The site on this green algal profilin poses a problem of mixed chemistry. Arginine, glutamate and histidine side chains lie across a small sheet, among a tyrosine and the methionines, prolines and isoleucines of nearby loops and helices. A binder has to cover nonpolar surface while compensating the charged and polar groups that it takes out of water.

Target sequence: MSGQSGAIAEAAKASLKDAAKFLFFNEQGTVLASNFTVEPAELKPLQALFNDRDDAIKHGIIVLGTRYEVHRHHPPLVYGRQMGGVPEESEGCAVCKVDTGLGGQPCYGLITYQMPNISARMVPLLQKFCQENLEA

The starting design is a 68-residue minibinder: MIIYRRFRSRRAAERLLRRLLRRFGISESDLTIFDDNEIYFQAPGGIELFVRKDENGDYVLTLEAEEE

Predicted structure:
């Protein structure tokens, strides 16, 4: 358990070095790796992003109290951007679901990224990371 | 570059969409249309363009492009 979490964290630091935040967790709410202090109450809402498109868009992606407006909902990917400020200062957020992940259960990957890192570059990197490190 | 615009009508959002397609040399035939409320485009080189209907019935256009 702890050795696997350490390996996932090290891989994320290498492959997702341009991400400001990363978080990987499973359907049971176990944090597999993260580079920030996770708010446990936010994990179930993050999992629920994949239940219904309209609900996900209504509620948004919430990480440490920051709301990111969902711009694209196309499983296994849900992602968007923090709005309401200067666009060049906005932070992006992407979430990827692995239906059959480690331990035979769903797993989730999340990153945030600041300009100049845009979704077109960062989202494919997250998806590749999840495929390589979280699939069973 | 990030563009974020909100419109009351689909027609207004489509006017900006067409202007951006022309600016970036994107053909309308290259767009992926998921339904009446969502248009998506992504190209190699770091451009993503979305139009979607939000929870209030407004149309939101978002473009993310790498500066060159």
């Amino acid at each position: 358990m702890s050795g696997q979490s350490g390996a996932i964290a090290e891989a994320a630091k290498a492959s997702l070095k341009d991400a400001a935040k990363f978080l990987f967790f499973n359907e049971q709410g176990t944090v597999l790796a993260s580079n920030f202090t996770v708010e446990p109450a936010e994990l179930k809402p993050l999992q629920a992003l994949f239940n219904d498109r309209d609900d996900a868009i209504k509620h948004g992606i919430i990480v440490l109290g920051t709301r990111y407006e969902v711009h694209r909902h196309h499983p296994p990917l849900v992602y968007g951007r923090q709005m309401g400020g200067v666009p060049e200062e906005s932070e992006g957020c992407a979430v990827c679901k692995v239906d059959t992940g480690l331990g035979g259960q769903p797993c989730y990957g999340l990153i945030t990224y600041q300009m100049p890192n845009i979704s077109a570059r960062m989202v494919p990197l997250l998806q590749k990371f999840c495929q390589e490190n979280l699939e069973a | 570059m990030i563009i974020y615009r909100r419109f009351r009508s689909r027609r207004a959002a489509e006017r900006l969409l067409r202007r951006l397609l022309r600016r970036f040399g994107i053909s309308e035939s290259d767009l992926t249309i998921f339904d009446d409320n969502e248009i998506y485009f992504q190209a190699p080189g770091g451009i993503e363009l979305f139009v979607r209907k939000d929870e209030n019935g407004d149309y939101v256009l978002t473009l993310e492009a790498e500066e060159e």

All structures and effects described here are predicted by a model, and no binding was measured. Each step mutates the best binder so far, called the parent, and is judged against it.

## Step 1: Asp35Ser

Asp35Ser scores level with the parent and is not kept. Neither side chain makes a lasting contact with the target from this binder loop. The hydrogen bond from binder Tyr4 to target Glu69 disappears at no apparent cost.

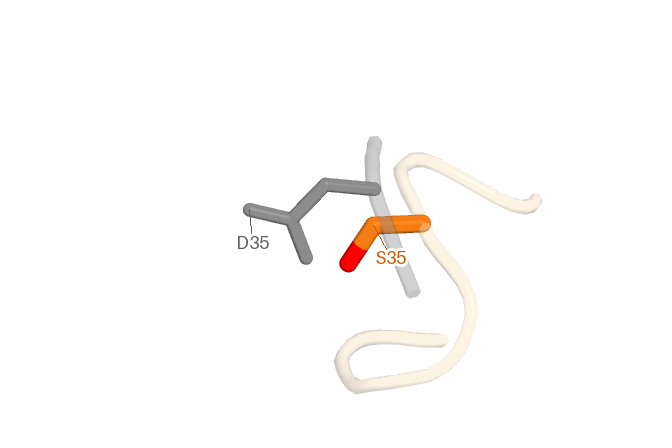
Asp35Ser is shown with the old side chain in gray and the new in orange; target residues, blue in other close-ups, are too distant to appear. Throughout, dashed lines are the polar contacts of just the one model drawn; the description keeps to bonds found in a majority of the models.

## Step 2: Arg52Ile

Arg52Ile, in binder strand 4, is expected to help and is carried forward. The arginine forms a salt bridge with target Glu69, hydrogen-bonds to the backbone of Val70 and rests against His71. Isoleucine gives up the polar bonds, keeps His71 and reaches target Arg53 and Ile57 on a helix. A compact hydrophobe may suit this patch better than a flexible cation that is costly to desolvate and lies near another arginine.

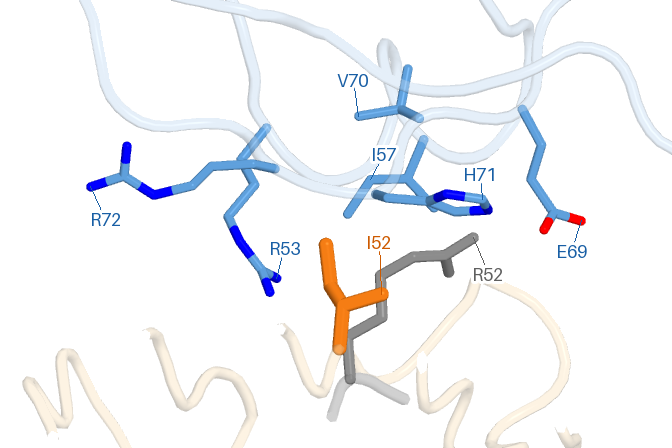
Arg52Ile is shown with target Arg53, Ile57, Glu69, Val70, His71 and Arg72.

## Step 3: Thr62Val

With Thr62Val in strand 5, the design scores above the parent and replaces it. Both residues lie against target His71, while binder Tyr4 loses its contact with that ring. Valine has nearly the shape of threonine, with a methyl in place of the hydroxyl, so the gain plausibly comes from removing a polar group that has no partner on the target.

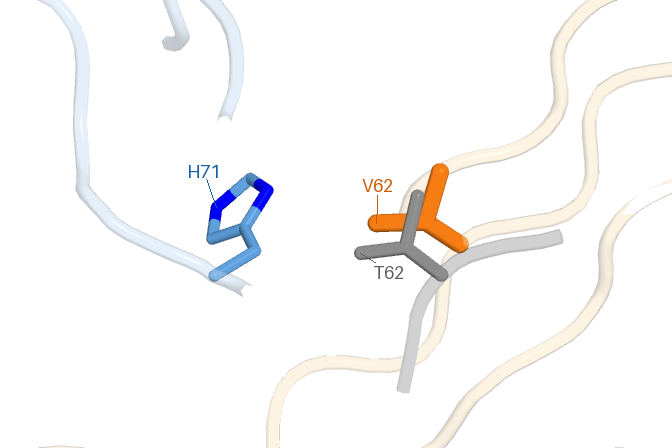
Thr62Val is shown beside target His71.

## Step 4: Tyr4Gln, Glu55Gly and Glu67Pro

Together, Tyr4Gln, Glu55Gly and Glu67Pro score above the parent, and all three are kept. In strand 1, glutamine retains the tyrosine's packing against target Met83 and Pro87 and adds hydrogen bonds to Ser90 and the Gln82 backbone.

In the binder loops, Gly55 gives up the glutamate's contact with target Lys58 and only grazes Ile57. Binder Pro67 removes a negative charge near target Glu88 and settles against Pro116, and binder Ile2 gains contact with Glu88. Both the new hydrogen bonds and the relief of repulsion could contribute, but no mutation can be credited separately.

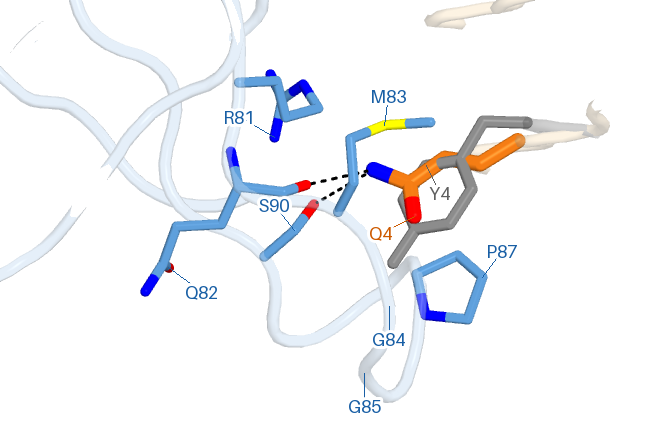
Tyr4Gln is shown with target Arg81 through Gly85, Pro87 and Ser90.

## Step 5: Val60Asn

Val60Asn, in strand 5, is expected to hurt, so the parent stands. Valine brushes target Glu69, His71 and Met83, whereas asparagine packs against Met83. Binder Glu38 gains a salt bridge to target Arg53, and binder Val62 gains contact with His71. However, binder Gln4, Arg6 and Glu48 lose their bonds to target Ser90, Glu69 and the Ala120 backbone, respectively. In this parent, the combined losses may outweigh the gains.

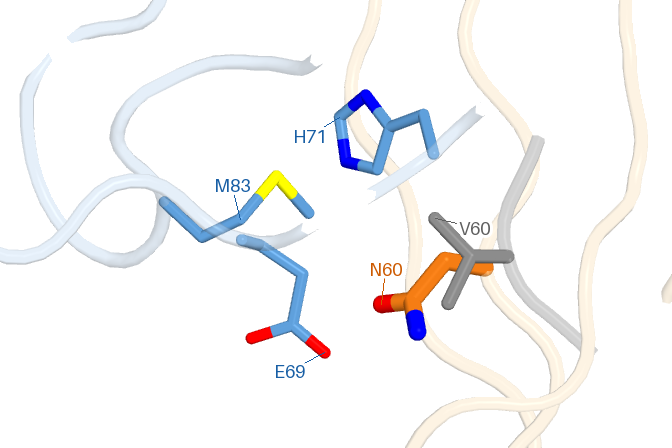
Val60Asn is shown with target Glu69, His71 and Met83.

## Step 6: Ile2Tyr, Glu38Ile and Phe50Tyr

The combination of Ile2Tyr, Glu38Ile and Phe50Tyr scores far below the parent and is discarded. The model cannot place this variant reliably, so only the old contacts are informative. Binder Ile2, in strand 1, nestles among target Arg81, Pro87, Glu88 and Met115. Glu38, in strand 3, forms a salt bridge with target Arg72 and a hydrogen bond with His74. Phe50, in strand 4, covers target His71 and Arg72. Crowding at position 2, a lost charge pair or a buried hydroxyl at position 50 could each be responsible.

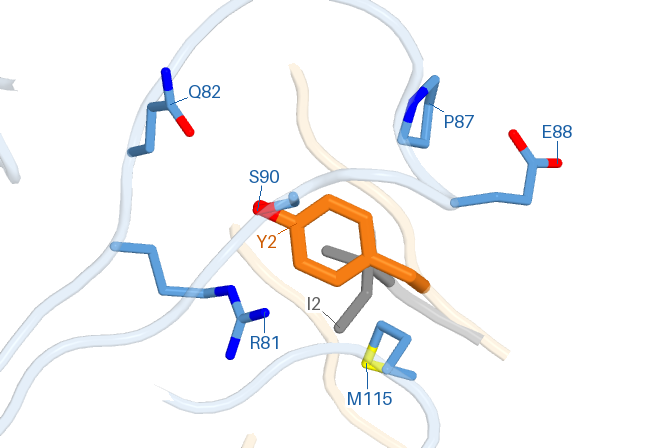
Ile2Tyr is shown with target Arg81, Gln82, Pro87, Glu88, Ser90 and Met115.

## Step 7: Glu48Gln, Phe50Met and Glu64Met

Glu48Gln, Phe50Met and Glu64Met are jointly expected to hurt badly, and none is kept. No dependable binding mode emerges. In the parent, Glu48 in strand 4 hydrogen-bonds to target Tyr79 and the Ala120 backbone. Glu64, in strand 5, pairs with target Arg81 and bonds to both the side chain and backbone of Ser119, a network that methionine cannot reproduce. Both carboxylates and the aromatic ring at position 50 go at once, so their shares of the loss are unknown.

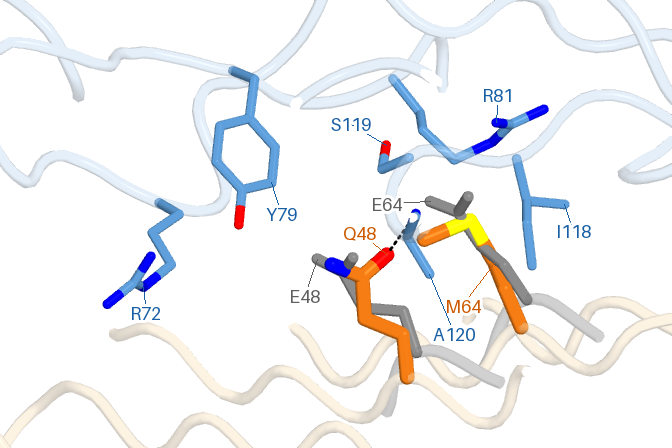
Glu48Gln and Glu64Met are shown with target Arg72, Tyr79, Arg81, Ile118, Ser119 and Ala120.

## Step 8: Asp54Asn

Asp54Asn, in strand 4, scores below the parent and is dropped. Aspartate only skims target Ile57, and the neutral amide has similarly faint contact with Ile57 and Glu69. These contacts do not explain the decline.

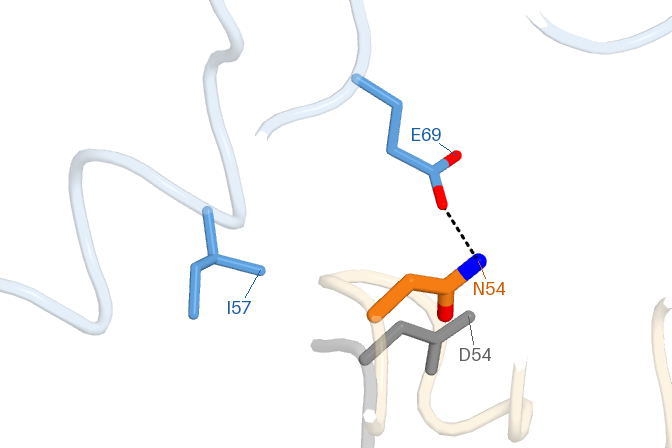
Asp54Asn is shown with target Ile57 and Glu69.

## Step 9: Tyr40Gln

The strand 3 mutation Tyr40Gln is expected to hurt, and tyrosine stays. Its ring lies against target Arg72. Glutamine also touches that arginine and adds a hydrogen bond to it. A broad, rigid ring may support the arginine better than a flexible amide, whose hydrogen bond must compete with water.

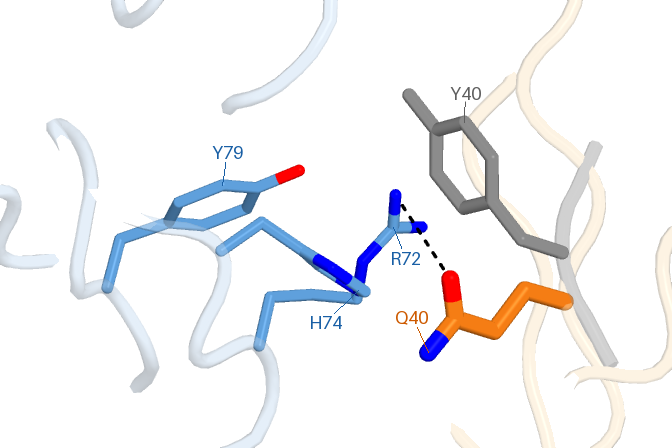
Tyr40Gln is shown with target Arg72, His74 and Tyr79.

## Step 10: Ala43Gly

Ala43Gly, also in strand 3, scores above the parent, and this variant takes its place. Neither residue engages the target consistently. Elsewhere, binder Glu48 loses its bond to the target Ala120 backbone, and binder Glu64 loses packing against target Arg81 while keeping the salt bridge. The contacts do not account for the gain, although glycine might let the binder backbone relax.

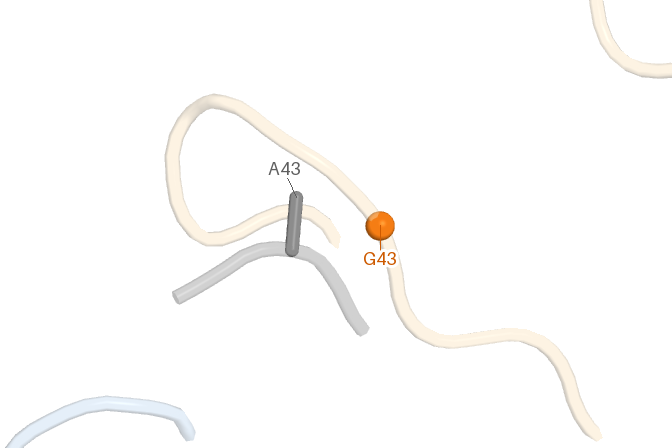
Ala43Gly is shown with no target residue near enough to draw.

## Step 11: Ile39Phe, Asp58Leu and Val60Asn

Combining Ile39Phe, Asp58Leu and Val60Asn makes no clear difference, and the parent is retained. Positions 39 in strand 3 and 58 in strand 5 have no stable target contact before or after, while Asn60 again meets target Met83.

Binder Arg6 trades its salt bridge with target Glu69 for contact with Met83. Binder Phe34 leaves target His74, and binder Glu38 loses its salt bridge to Arg72. In return, binder Glu48 bonds to the target Ala120 backbone and binder Phe50 reaches target Tyr79. These shifts may roughly cancel.

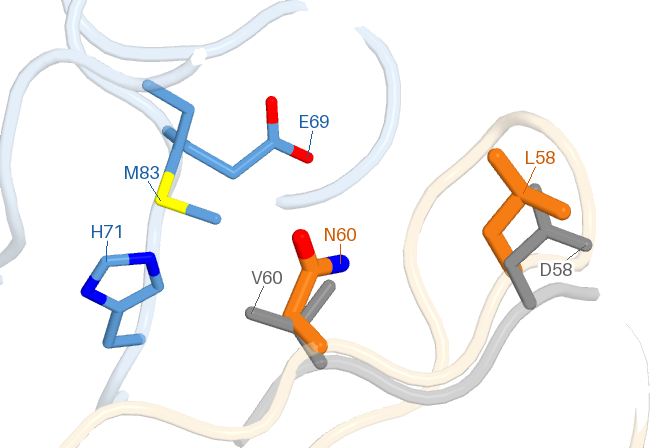
Val60Asn and Asp58Leu are shown with target Glu69, His71 and Met83.

## Step 12: Val60Asn

On the parent that now carries Gly43, Val60Asn alone scores about even and is not adopted. Packing against target Met83 again replaces valine's light contacts. Binder Glu48, Phe50 and Ile52 gain contacts with target Ala120, Tyr79 and Ile57, respectively. Binder Gln4 loses its bond to target Ser90, and binder Glu38 its bonds to Arg72 and His74. The contrast with step 5 suggests that this mutation's effect depends on the rest of the binder.

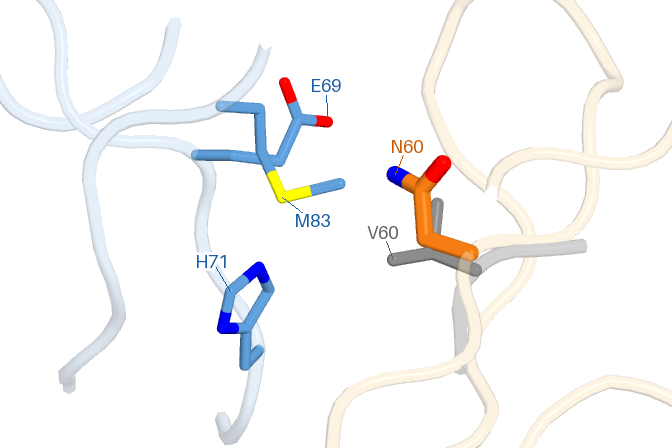
Target Glu69, His71 and Met83 are drawn around Val60Asn.

## Step 13: Glu48His

Glu48His scores below the parent, so glutamate remains in strand 4. Histidine preserves the hydrogen bond to target Tyr79 and packs against Tyr79 and Ser119 instead of Ala120. Because that bond survives, the loss may reflect the ring's shape or the removal of negative charge from an arginine-rich part of the interface.

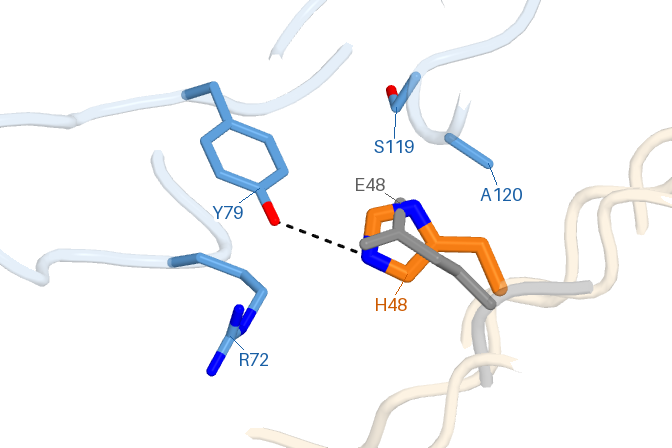
Glu48His is shown with target Arg72, Tyr79, Ser119 and Ala120.

## Step 14: Ser27Asp, Val60Asn and Glu66Pro

Ser27Asp, Val60Asn and Glu66Pro are expected to be neutral as a set and are not carried forward. Loop position 27 makes no persistent target contact, and loop position 66 leans on target Ile118 as either glutamate or proline. Binder Asn60 contacts target Met83, and binder Gln4 again loses its bond to Ser90. New contacts from binder Glu48, Phe50 and Val62 to target Ala120, Tyr79 and His71, respectively, bring no net benefit.

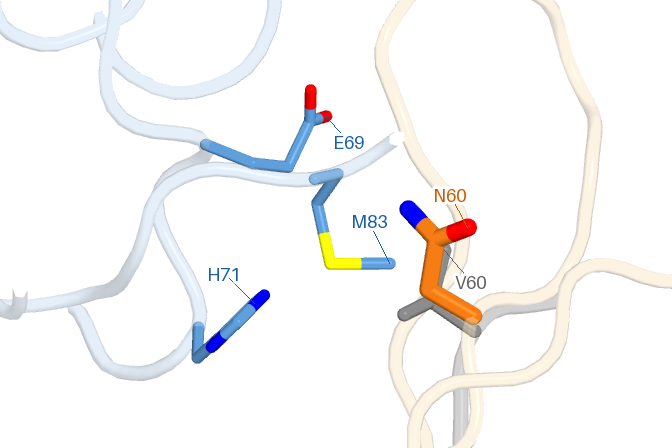
Val60Asn appears beside target Glu69, His71 and Met83.

## Step 15: Glu48Arg, Asp54Arg and Glu64Asp

With Glu48Arg, Asp54Arg and Glu64Asp, the design scores far below the parent and is set aside. Its placement on the target is too uncertain to yield contacts. Arginine at position 48 replaces the acidic partner of target Tyr79 with a cation near target Arg72. Aspartate at position 64 keeps the charge but may be too short to reach target Arg81 and Ser119. Arginine at position 54 could relieve the repulsion between binder Asp54 and target Glu69, but any such benefit is hidden in the combined result.

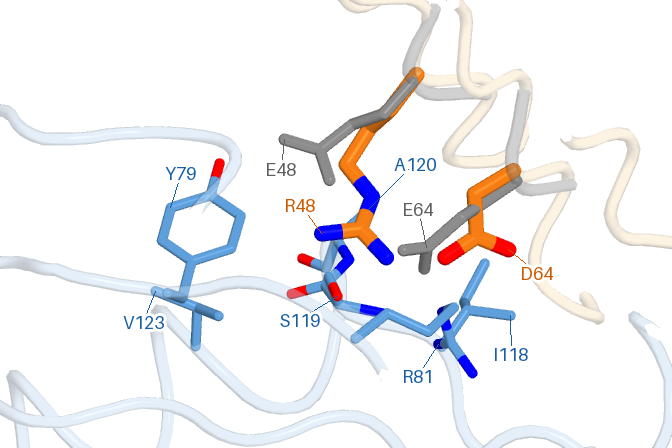
Glu64Asp and Glu48Arg are laid onto the parent's pose, with target Tyr79, Arg81, Ile118, Ser119, Ala120 and Val123.

## Step 16: Tyr59Phe

Tyr59Phe roughly ties with the parent, which is kept. Neither ring has a settled target contact from this strand 5 position, so the hydroxyl appears dispensable for the modelled interface.

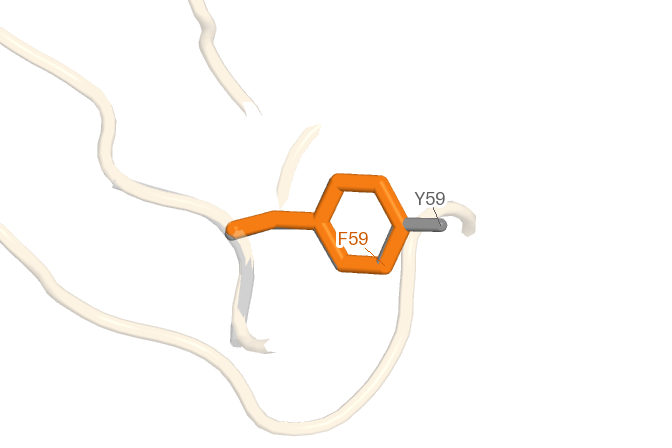
Tyr59Phe is shown with no target residue in drawing range.

## Step 17: Gln42Ala

Gln42Ala, in strand 3, is expected neither to help nor to hurt and is not kept. Glutamine just reaches target Ala120, and alanine loses that marginal contact, which seems to contribute little.

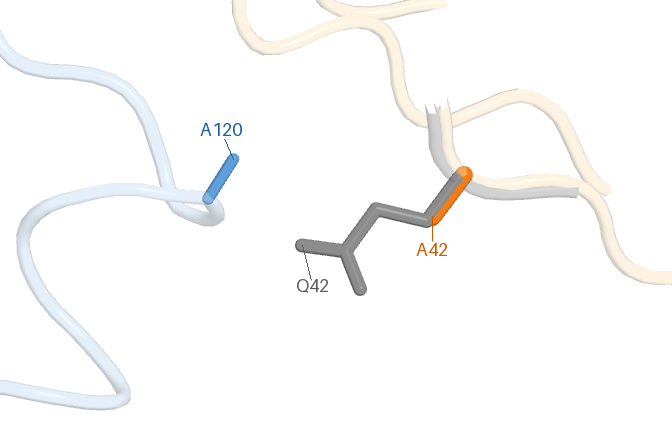
Gln42Ala is shown with target Ala120.

## Step 18: Met1Arg

Met1Arg scores on a par with the parent and does not replace it. At the start of strand 1, both side chains make only glancing contact with target Glu88 and Met115. The added positive charge forms no salt bridge with the glutamate, which may be why it gains nothing.

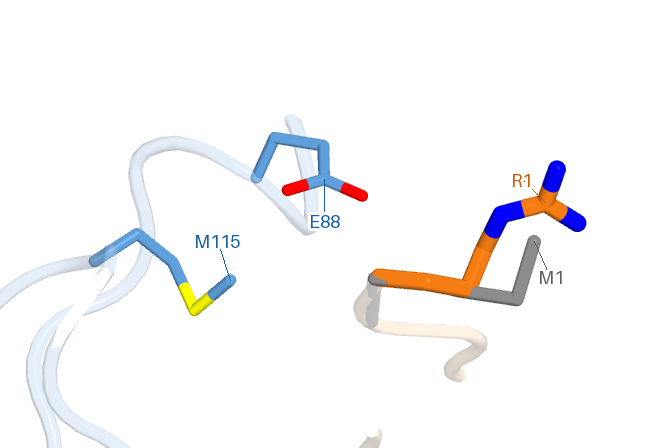
Met1Arg is shown with target Glu88 and Met115.

## The final design

The best design is the one from step 10. It carries Tyr4Gln, Ala43Gly, Arg52Ile, Glu55Gly, Thr62Val and Glu67Pro, scores far above the start and has a confidently predicted interface.

Final sequence: MIIQRRFRSRRAAERLLRRLLRRFGISESDLTIFDDNEIYFQGPGGIELFVIKDGNGDYVLVLEAEPE

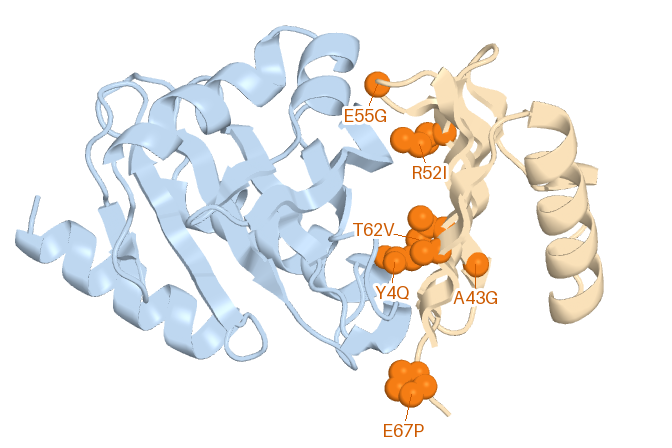
The final complex is shown with the target in pale blue, the binder in pale orange and the side chains that differ from the start as orange spheres.

## What the predictions favor

The predictions favor nonpolar side chains around target His71. Binder Ile52 and Val62 each improve on a more polar residue, and Phe50 covers the same histidine. Against target Arg72, binder Tyr40 is preferred to glutamine despite the amide's extra hydrogen bond.

Around this patch, the favored design uses glutamates: Glu38 for target Arg72 and His74, Glu48 for target Tyr79, and Glu64 for target Arg81 and Ser119. Only Glu48 is tested alone. In strand 1, binder Ile2 and Gln4 fit the target loop around Pro87, and binder Arg6 pairs with target Glu69. Binder Pro67 supplies an uncharged contact with target Pro116. Away from the target, glycine is preferred to alanine at position 43 for reasons the contacts leave open.

The predictions argue against histidine at position 48, asparagine at 54 and, most strongly, combined replacements that include the interface glutamates. Asparagine at 60 is neutral at best, and the mutations tried at peripheral positions 1, 35, 42 and 59 offer no expected gain.